# Mutating a minibinder against ribosomal protein uS7

The target is uS7, a protein of the small ribosomal subunit of Staphylococcus aureus. Its binding site combines a helical surface, where methionine, alanine and aromatic side chains lie among polar ones, with a few residues on neighboring strands.

Target sequence: MPRKGSVPKRDVLPDPIHNSKLVTKLINKIMLDGKRGTAQRILYSAFDLVEQRSGRDALEVFEEAINNIMPVLEVKARRVGGSNYQVPVEVRPERRTTLGLRWLVNYARLRGEKTMEDRLANEILDAANNTGGAVKKREDTHKMAEANKAFAHYRW

Starting minibinder, 68 residues: SFPELIRQGKTITAKIRAMSAYLDNLTDLDPDVLVEFVRSVEKFKMTDDQARLAQDAINRFTERFQAQ

Co-folded model of the target and the binder:
């Protein structure tokens, strides 16, 4: 008998430098082809660049960046009476973290700098300053939710 | 610009066609186009068919945006 609802979610170990589970989750999101050592080197190099460029503690800047990226609203497709609708929904806390880390990494990768550590550092710095591609994704996600909400009201 | 084309459409049908043309021709979707579409059709009393077509356009936009 499957106990899907009773199986605990896998937790991560804190990272060895900052003792932060959030940092470990970022390393996991950076990781390609199981190359954890490479992902750790990229992450810690990016944090060094964040400190050099901002004069601030990298963990603090990173936490600010993630808070600025995490969405509170998104749309979810729902089927009602044979028709499809786009319904705005509140994002659950664990999904906010998942989306925040995903967007940070994805938009860092789209940057034009030569190395991933440089791309990641600048995306973190931009997000902490409430700008950059990941923050733009959050803003656009909220715009999509608000537009669908407004149309639902008008439809009736 | 596409937000301008949506605004300039005098009928609900013209606005739906402008949105469909946007979706047919562009891959990088701008949420401001959706916002303008919704704001511009809110001014009209839509028939059931027009409301269905507008909802279909909104669904197309939203699904493609979220796939990115």
């Amino acid at each position: 008998m499957p106990r899907k609802g009773s199986v605990p979610k896998r937790d991560v170990l804190p990272d060895p430098i900052h003792n932060s589970k959030l940092v470990t989750k970022l390393i996991n999101k950076i990781m390609l082809d199981g190359k954890r050592g490479t992902a750790q080197r990229i992450l810690y190099s990016a944090f060094d660049l964040v400190e050099q460029r901002s004069g601030r503690d990298a963990l603090e800047v990173f936490e600010e960046a993630i808070n600025n990226i995490m969405p509170v609203l998104e749309v979810k497709a729902r089927r009602v009476g044979g028709s499809n609708y786009q319904v705005p929904v509140e994002v659950r806390p664990e999904r906010r973290t998942t989306l925040g880390l995903r967007w940070l990494v994805n938009y860092a990768r789209l940057r034009g700098e030569k190395t991933m550590e440089d791309r990641l550092a600048n995306e973190i710095l931009d997000a902490a300053n409430n700008t950059g591609g990941a923050v733009k994704k959050r803003e656009d996600t909220h715009k999509m939710a608000e537009a669908n909400k407004a149309f639902a009201h008008y439809r009736w | 610009s596409f937000p301008e084309l949506i605004r300039q459409g005098k009928t609900i049908t013209a606005k739906i066609r402008a949105m469909s043309a946007y979706l047919d021709n562009l891959t990088d979707l701008d949420p401001d186009v959706l916002v303008e579409f919704v704001r511009s059709v809110e001014k009209f009393k839509m028939t059931d068919d027009q409301a269905r077509l507008a909802q279909d356009a909104i669904n197309r936009f939203t699904e493609r945006f979220q796939a990115q």

All structures and binding effects here are computed, not measured. The binder's helices 3 and 4 lie against target M144, A147 and F151, and helix 4 also reaches the strands. Each mutant is made from, and compared with, the best design so far, called the working design.

## 1. L34V

Binder L34, in helix 3, rests against target M144 and A147. In the prediction, shortening it to valine appears to be neutral. V34 reaches both partners, so a smaller hydrophobic side chain probably suffices. The working design keeps leucine.

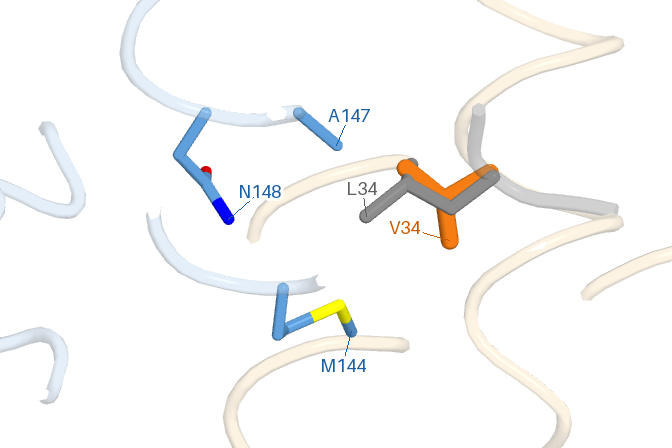
L34V beside target M144, A147 and N148, with the old side chain gray, the new one orange and target residues blue. The close-ups each come from a single predicted structure, whose polar contacts are dashed; the description keeps to bonds found in a majority of the models.

## 2. P31E+V38I

In helix 3, binder P31 touches target D140, K143 and M144, while V38 touches A147, A150 and F151. Predicted binding is far weaker than for the working design, and the mutant cannot be placed reliably. Repulsion between glutamate and target D140 is plausible, but this pair alone cannot assign blame.

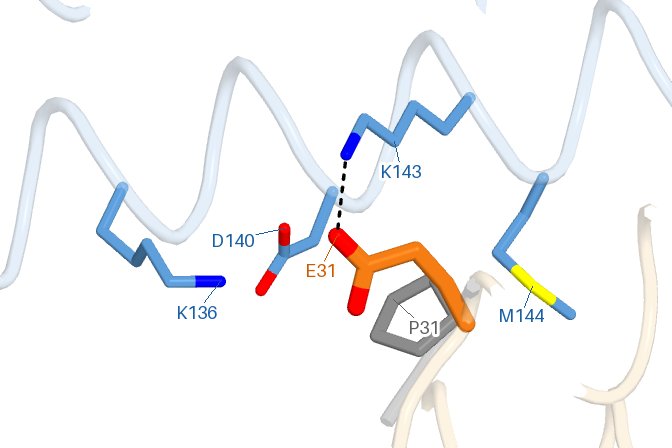
P31E with target K136, D140, K143 and M144.

## 3. Q66T

Binder Q66, in helix 4, lies against target V75 and hydrogen-bonds to its backbone. With threonine here, the binder is expected to hold more loosely. T66 only grazes V75 and the hydrogen bond is gone, probably because threonine is too short to reach the strand.

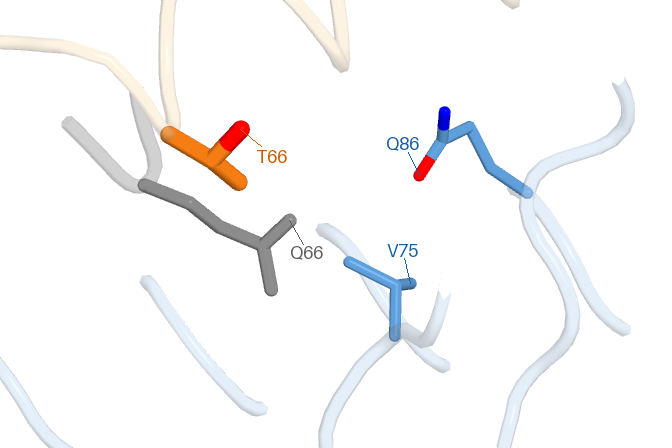
Q66T with target V75 and Q86.

## 4. I58E+Q66L

Two helix 4 residues change: I58, which leans on target F151, and Q66, the partner of target V75. The calculation suggests that the pair severely compromises binding. No dependable pose emerges. Burying a carboxylate beside a phenyl ring and losing a hydrogen bond could each be costly.

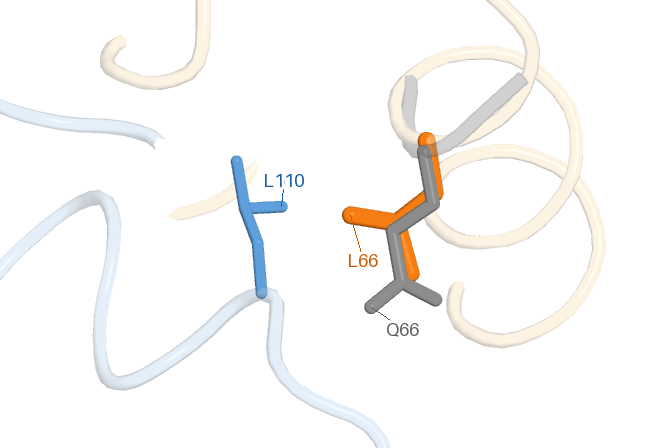
Q66L with target L110, the old binder overlaid on the new pose.

## 5. K43Y

Binder K43, in helix 3, makes no lasting contact with the target. Computed affinity for the tyrosine mutant seems level with the working design. Y43 just brushes target Y154, presumably burying too little surface to matter.

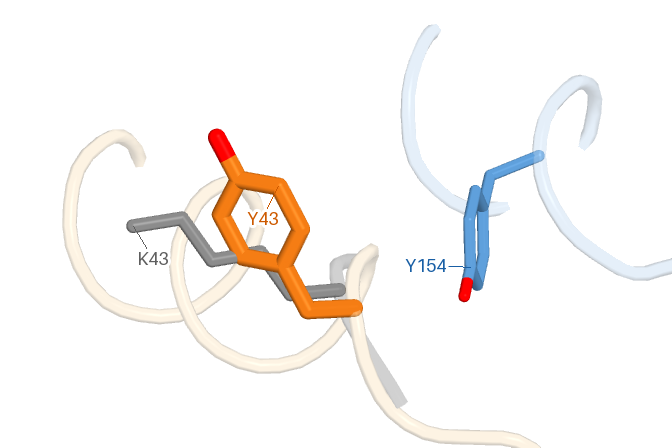
K43Y with target Y154.

## 6. T62L

Binder T62, in helix 4, sits among target V75, Q86 and M144 and hydrogen-bonds to N148. With leucine in its place, the binder is predicted to bind far more loosely. There is no trustworthy pose to inspect, though leucine's forked end may fit poorly between the target's strands and helix.

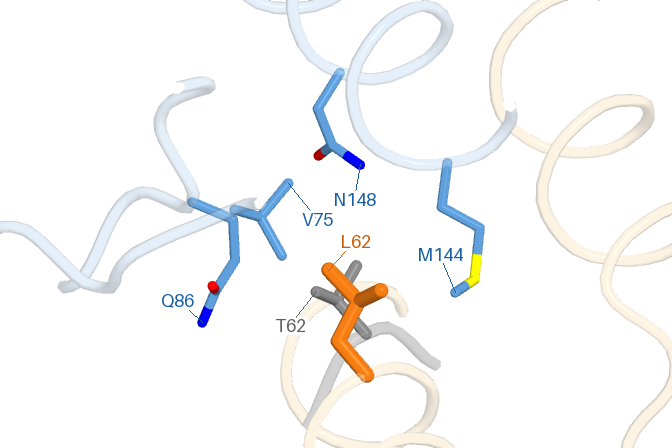
T62L with target V75, Q86, M144 and N148.

## 7. N59L

Binder N59, in helix 4, touches target N84 and hydrogen-bonds to its backbone and to Q86. As modelled, leucine appears to make no real difference. L59 gives up those bonds and settles against target Y85, so hydrophobic contact may offset the polar loss.

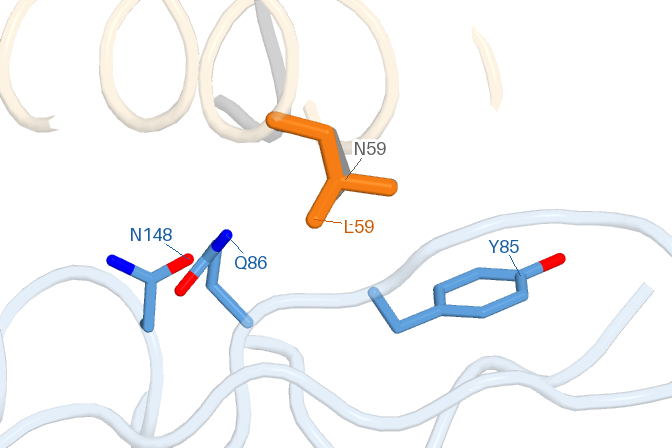
N59L with target Y85, Q86 and N148, the old binder overlaid on the new pose.

## 8. A51M+T62R

In helix 4, binder A51 scarcely reaches target F151, while T62 contacts V75, Q86, M144 and N148. Predicted binding strength is about that of the working design. The pose shifts: M51 meets target W156, and R62 hydrogen-bonds to Q86, N148 and the W156 backbone. These gains may balance helix 3 contacts lost at target A147 and A150.

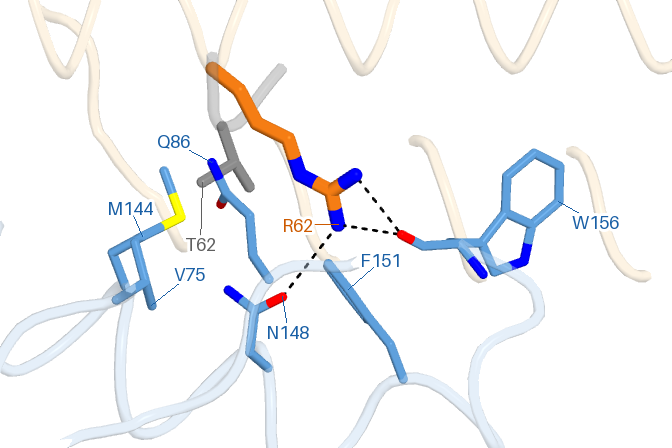
T62R with target V75, Q86, M144, N148, F151 and W156.

## 9. L34K

Lysine replaces the binder leucine that covers target M144 and A147. The resulting binder is expected to hold much more weakly, and it finds no convincing pose. Since valine is tolerated here, the likely trouble is a charge pressed against a nonpolar patch.

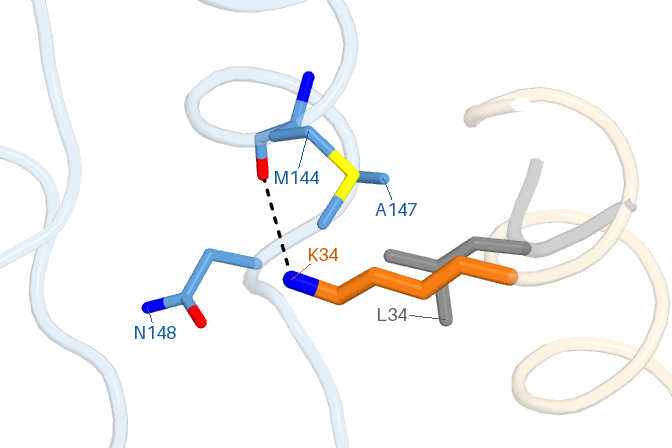
L34K with target M144, A147 and N148.

## 10. T62M

Methionine replaces binder T62, the hydrogen-bond partner of target N148. The computed effect appears neutral. M62 loses that bond but still contacts target V75, Q86 and M144. The bond thus seems dispensable, and flexible methionine and arginine may adapt to a space that leucine fits badly.

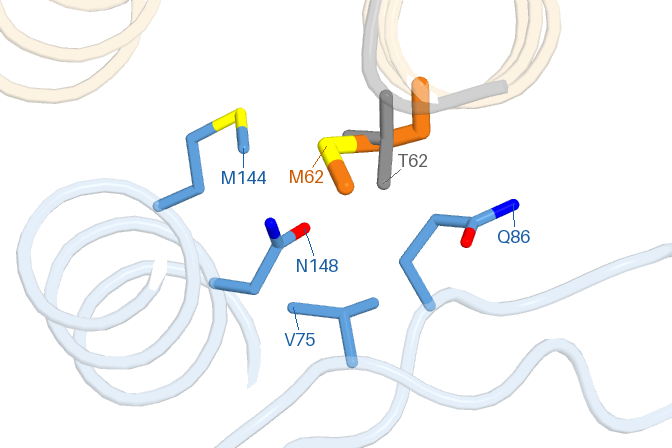
T62M with target V75, Q86, M144 and N148.

## 11. V38I+V41A

Both helix 3 valines touch target F151, and V38 also meets A147 and A150. Modelled affinity seems unchanged, so the working design is still the starting sequence. I38 keeps A147 and F151, while A41 hardly reaches the ring. Isoleucine's acceptance here points toward P31E as the problem in mutant 2, although V38I is not tested alone.

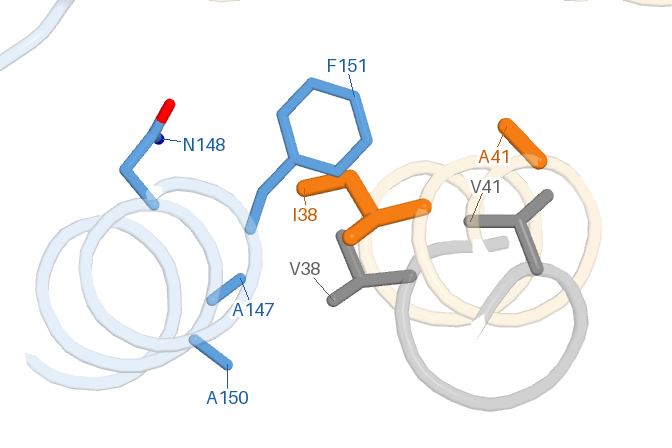
V38I+V41A with target A147, N148, A150 and F151.

## 12. M46L

Binder M46, in the loop between helices 3 and 4, lies on target F151. With leucine there, the binder is predicted to bind slightly more tightly, and this becomes the working design. L46 rests against target Y154, where a compact hydrophobic side chain may suit the ring. A few contacts lapse elsewhere, perhaps limiting the gain.

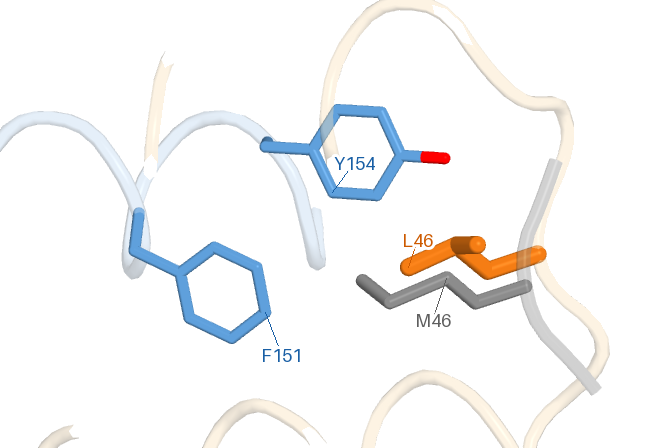
M46L with target F151 and Y154.

## 13. R52Q+F65W

In helix 4 of the working design, R52 grazes target R155, and F65 lies on D140, T141 and M144. In the prediction, the pair appears to boost binding greatly, and both mutations are carried forward. Q52 has no consistent partner, while W65 covers target D140 and M144. The broader indole may pack better, and glutamine may relieve repulsion from target R155, but this mutant cannot separate the two.

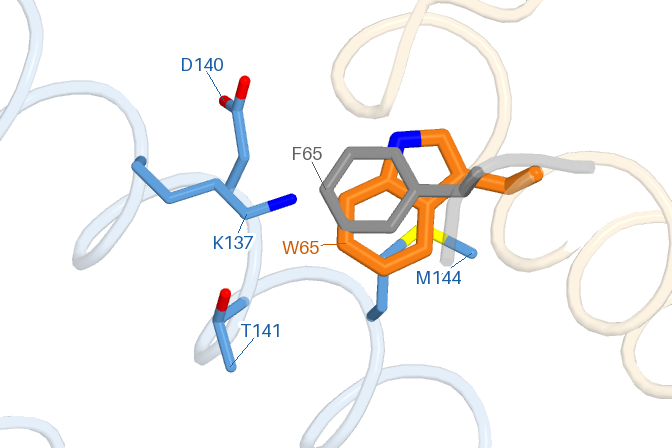
F65W with target K137, D140, T141 and M144.

## 14. V41W+N59Q

Binder V41 touches target F151, while N59 now contacts Y85 and hydrogen-bonds to the backbones of N84 and Q86. Computed binding seems on a par with the working design, which stays as it is. W41 remains on F151, and Q59 bonds to the Q86 backbone and N148. Binder V38 and E42 lose touch with F151, so the larger residues probably just redistribute contacts.

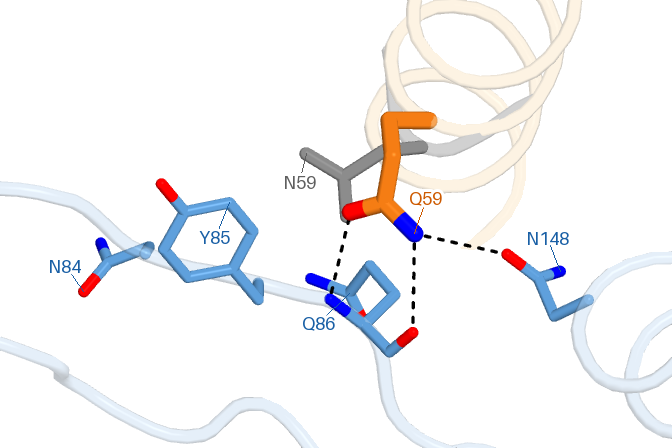
N59Q with target N84, Y85, Q86 and N148.

## 15. E42R

Binder E42, in helix 3, currently lies against target F151. With arginine, the binder is expected to hold slightly more tightly, and the mutation joins the working design. R42 lies along target Y154, which also gains hydrogen bonds with the backbone of binder F44 and L46. The long side chain may help seat the tyrosine against the loop.

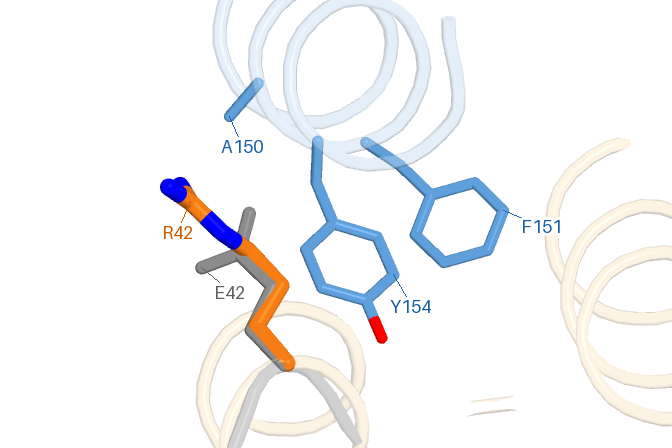
E42R with target A150, F151 and Y154, the old binder overlaid on the new pose.

## 16. I58A

Binder I58 is one of the hydrophobic residues surrounding target F151. By the calculation, trimming it to alanine appears to compromise binding, so isoleucine stays. A58 still touches the ring, but binder V41 loses F151, and R42 and F44 lose Y154. Isoleucine's bulk probably supports the packing around both aromatic residues.

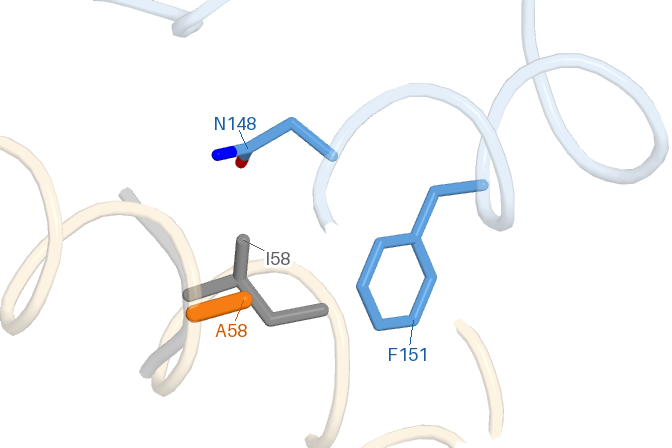
I58A with target N148 and F151.

## 17. W65I

Binder W65 now spans target D140, T141 and M144. Predicted affinity for the isoleucine mutant is lower than for the working design. I65 retains only M144, suggesting that it cannot cover the helical surface as the indole does.

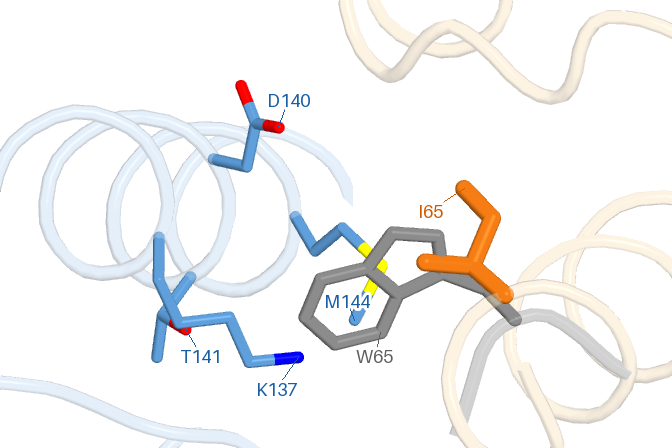
W65I with target K137, D140, T141 and M144.

## 18. W65F

The original phenylalanine replaces binder W65 over target D140, T141 and M144, with Q52 retained. After this reversal, the binder is predicted to bind far more loosely, which argues that tryptophan supplies much of the gain in mutant 13. F65 touches the same residues, so the contacts explain neither the drop nor why it exceeds that for isoleucine.

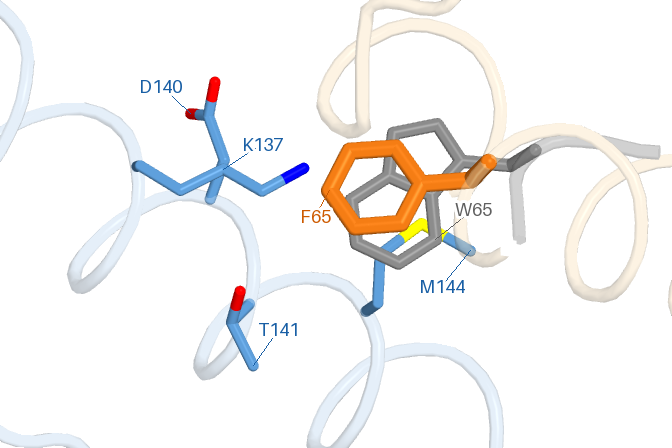
W65F with target K137, D140, T141 and M144.

## The final design and what the target wants

The best design overall is mutant 15, carrying E42R+M46L+R52Q+F65W. It is predicted to bind far better than the start, with a confidently modelled interface.

Final sequence: SFPELIRQGKTITAKIRAMSAYLDNLTDLDPDVLVEFVRSVRKFKLTDDQAQLAQDAINRFTERWQAQ

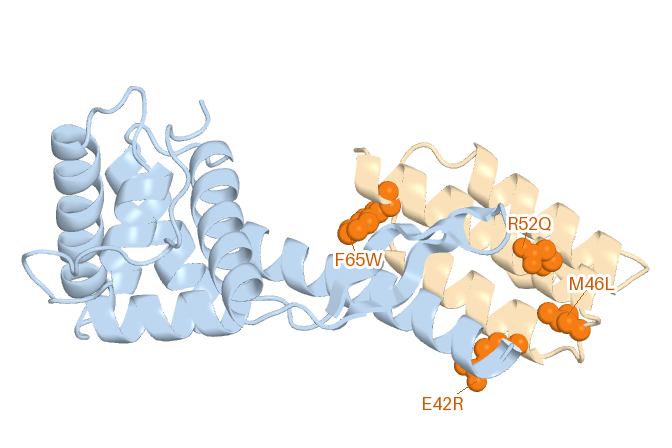
The final complex, with the target pale blue, the binder pale orange and side chains that differ from the start as orange spheres.

The predictions favor a hydrophobic binder face over target M144, A147 and F151. The clearest preference is tryptophan at binder position 65, across target D140, T141 and M144. Position 34 suits leucine or valine, and position 58 favors isoleucine's bulk against F151, while 38 and 41 accept the other nonpolar residues tried in neutral pairs. Leucine at 46 and arginine at 42 each add a little, apparently through target Y154.

Along the target's strands, the predictions favor glutamine at binder position 66, long enough to reach the V75 backbone. Position 59 is permissive, and 62 takes threonine, methionine or, alongside A51M, arginine. Binder Q52 hydrogen-bonds to target Y85 and R155 in the final model, though its own contribution is untested.

The mutations predicted to be worth avoiding are lysine at 34, leucine at 62, alanine at 58, threonine at 66, and phenylalanine or isoleucine at 65. Glutamate at 31 or 58 is also suspect, although each appears only in a double mutant.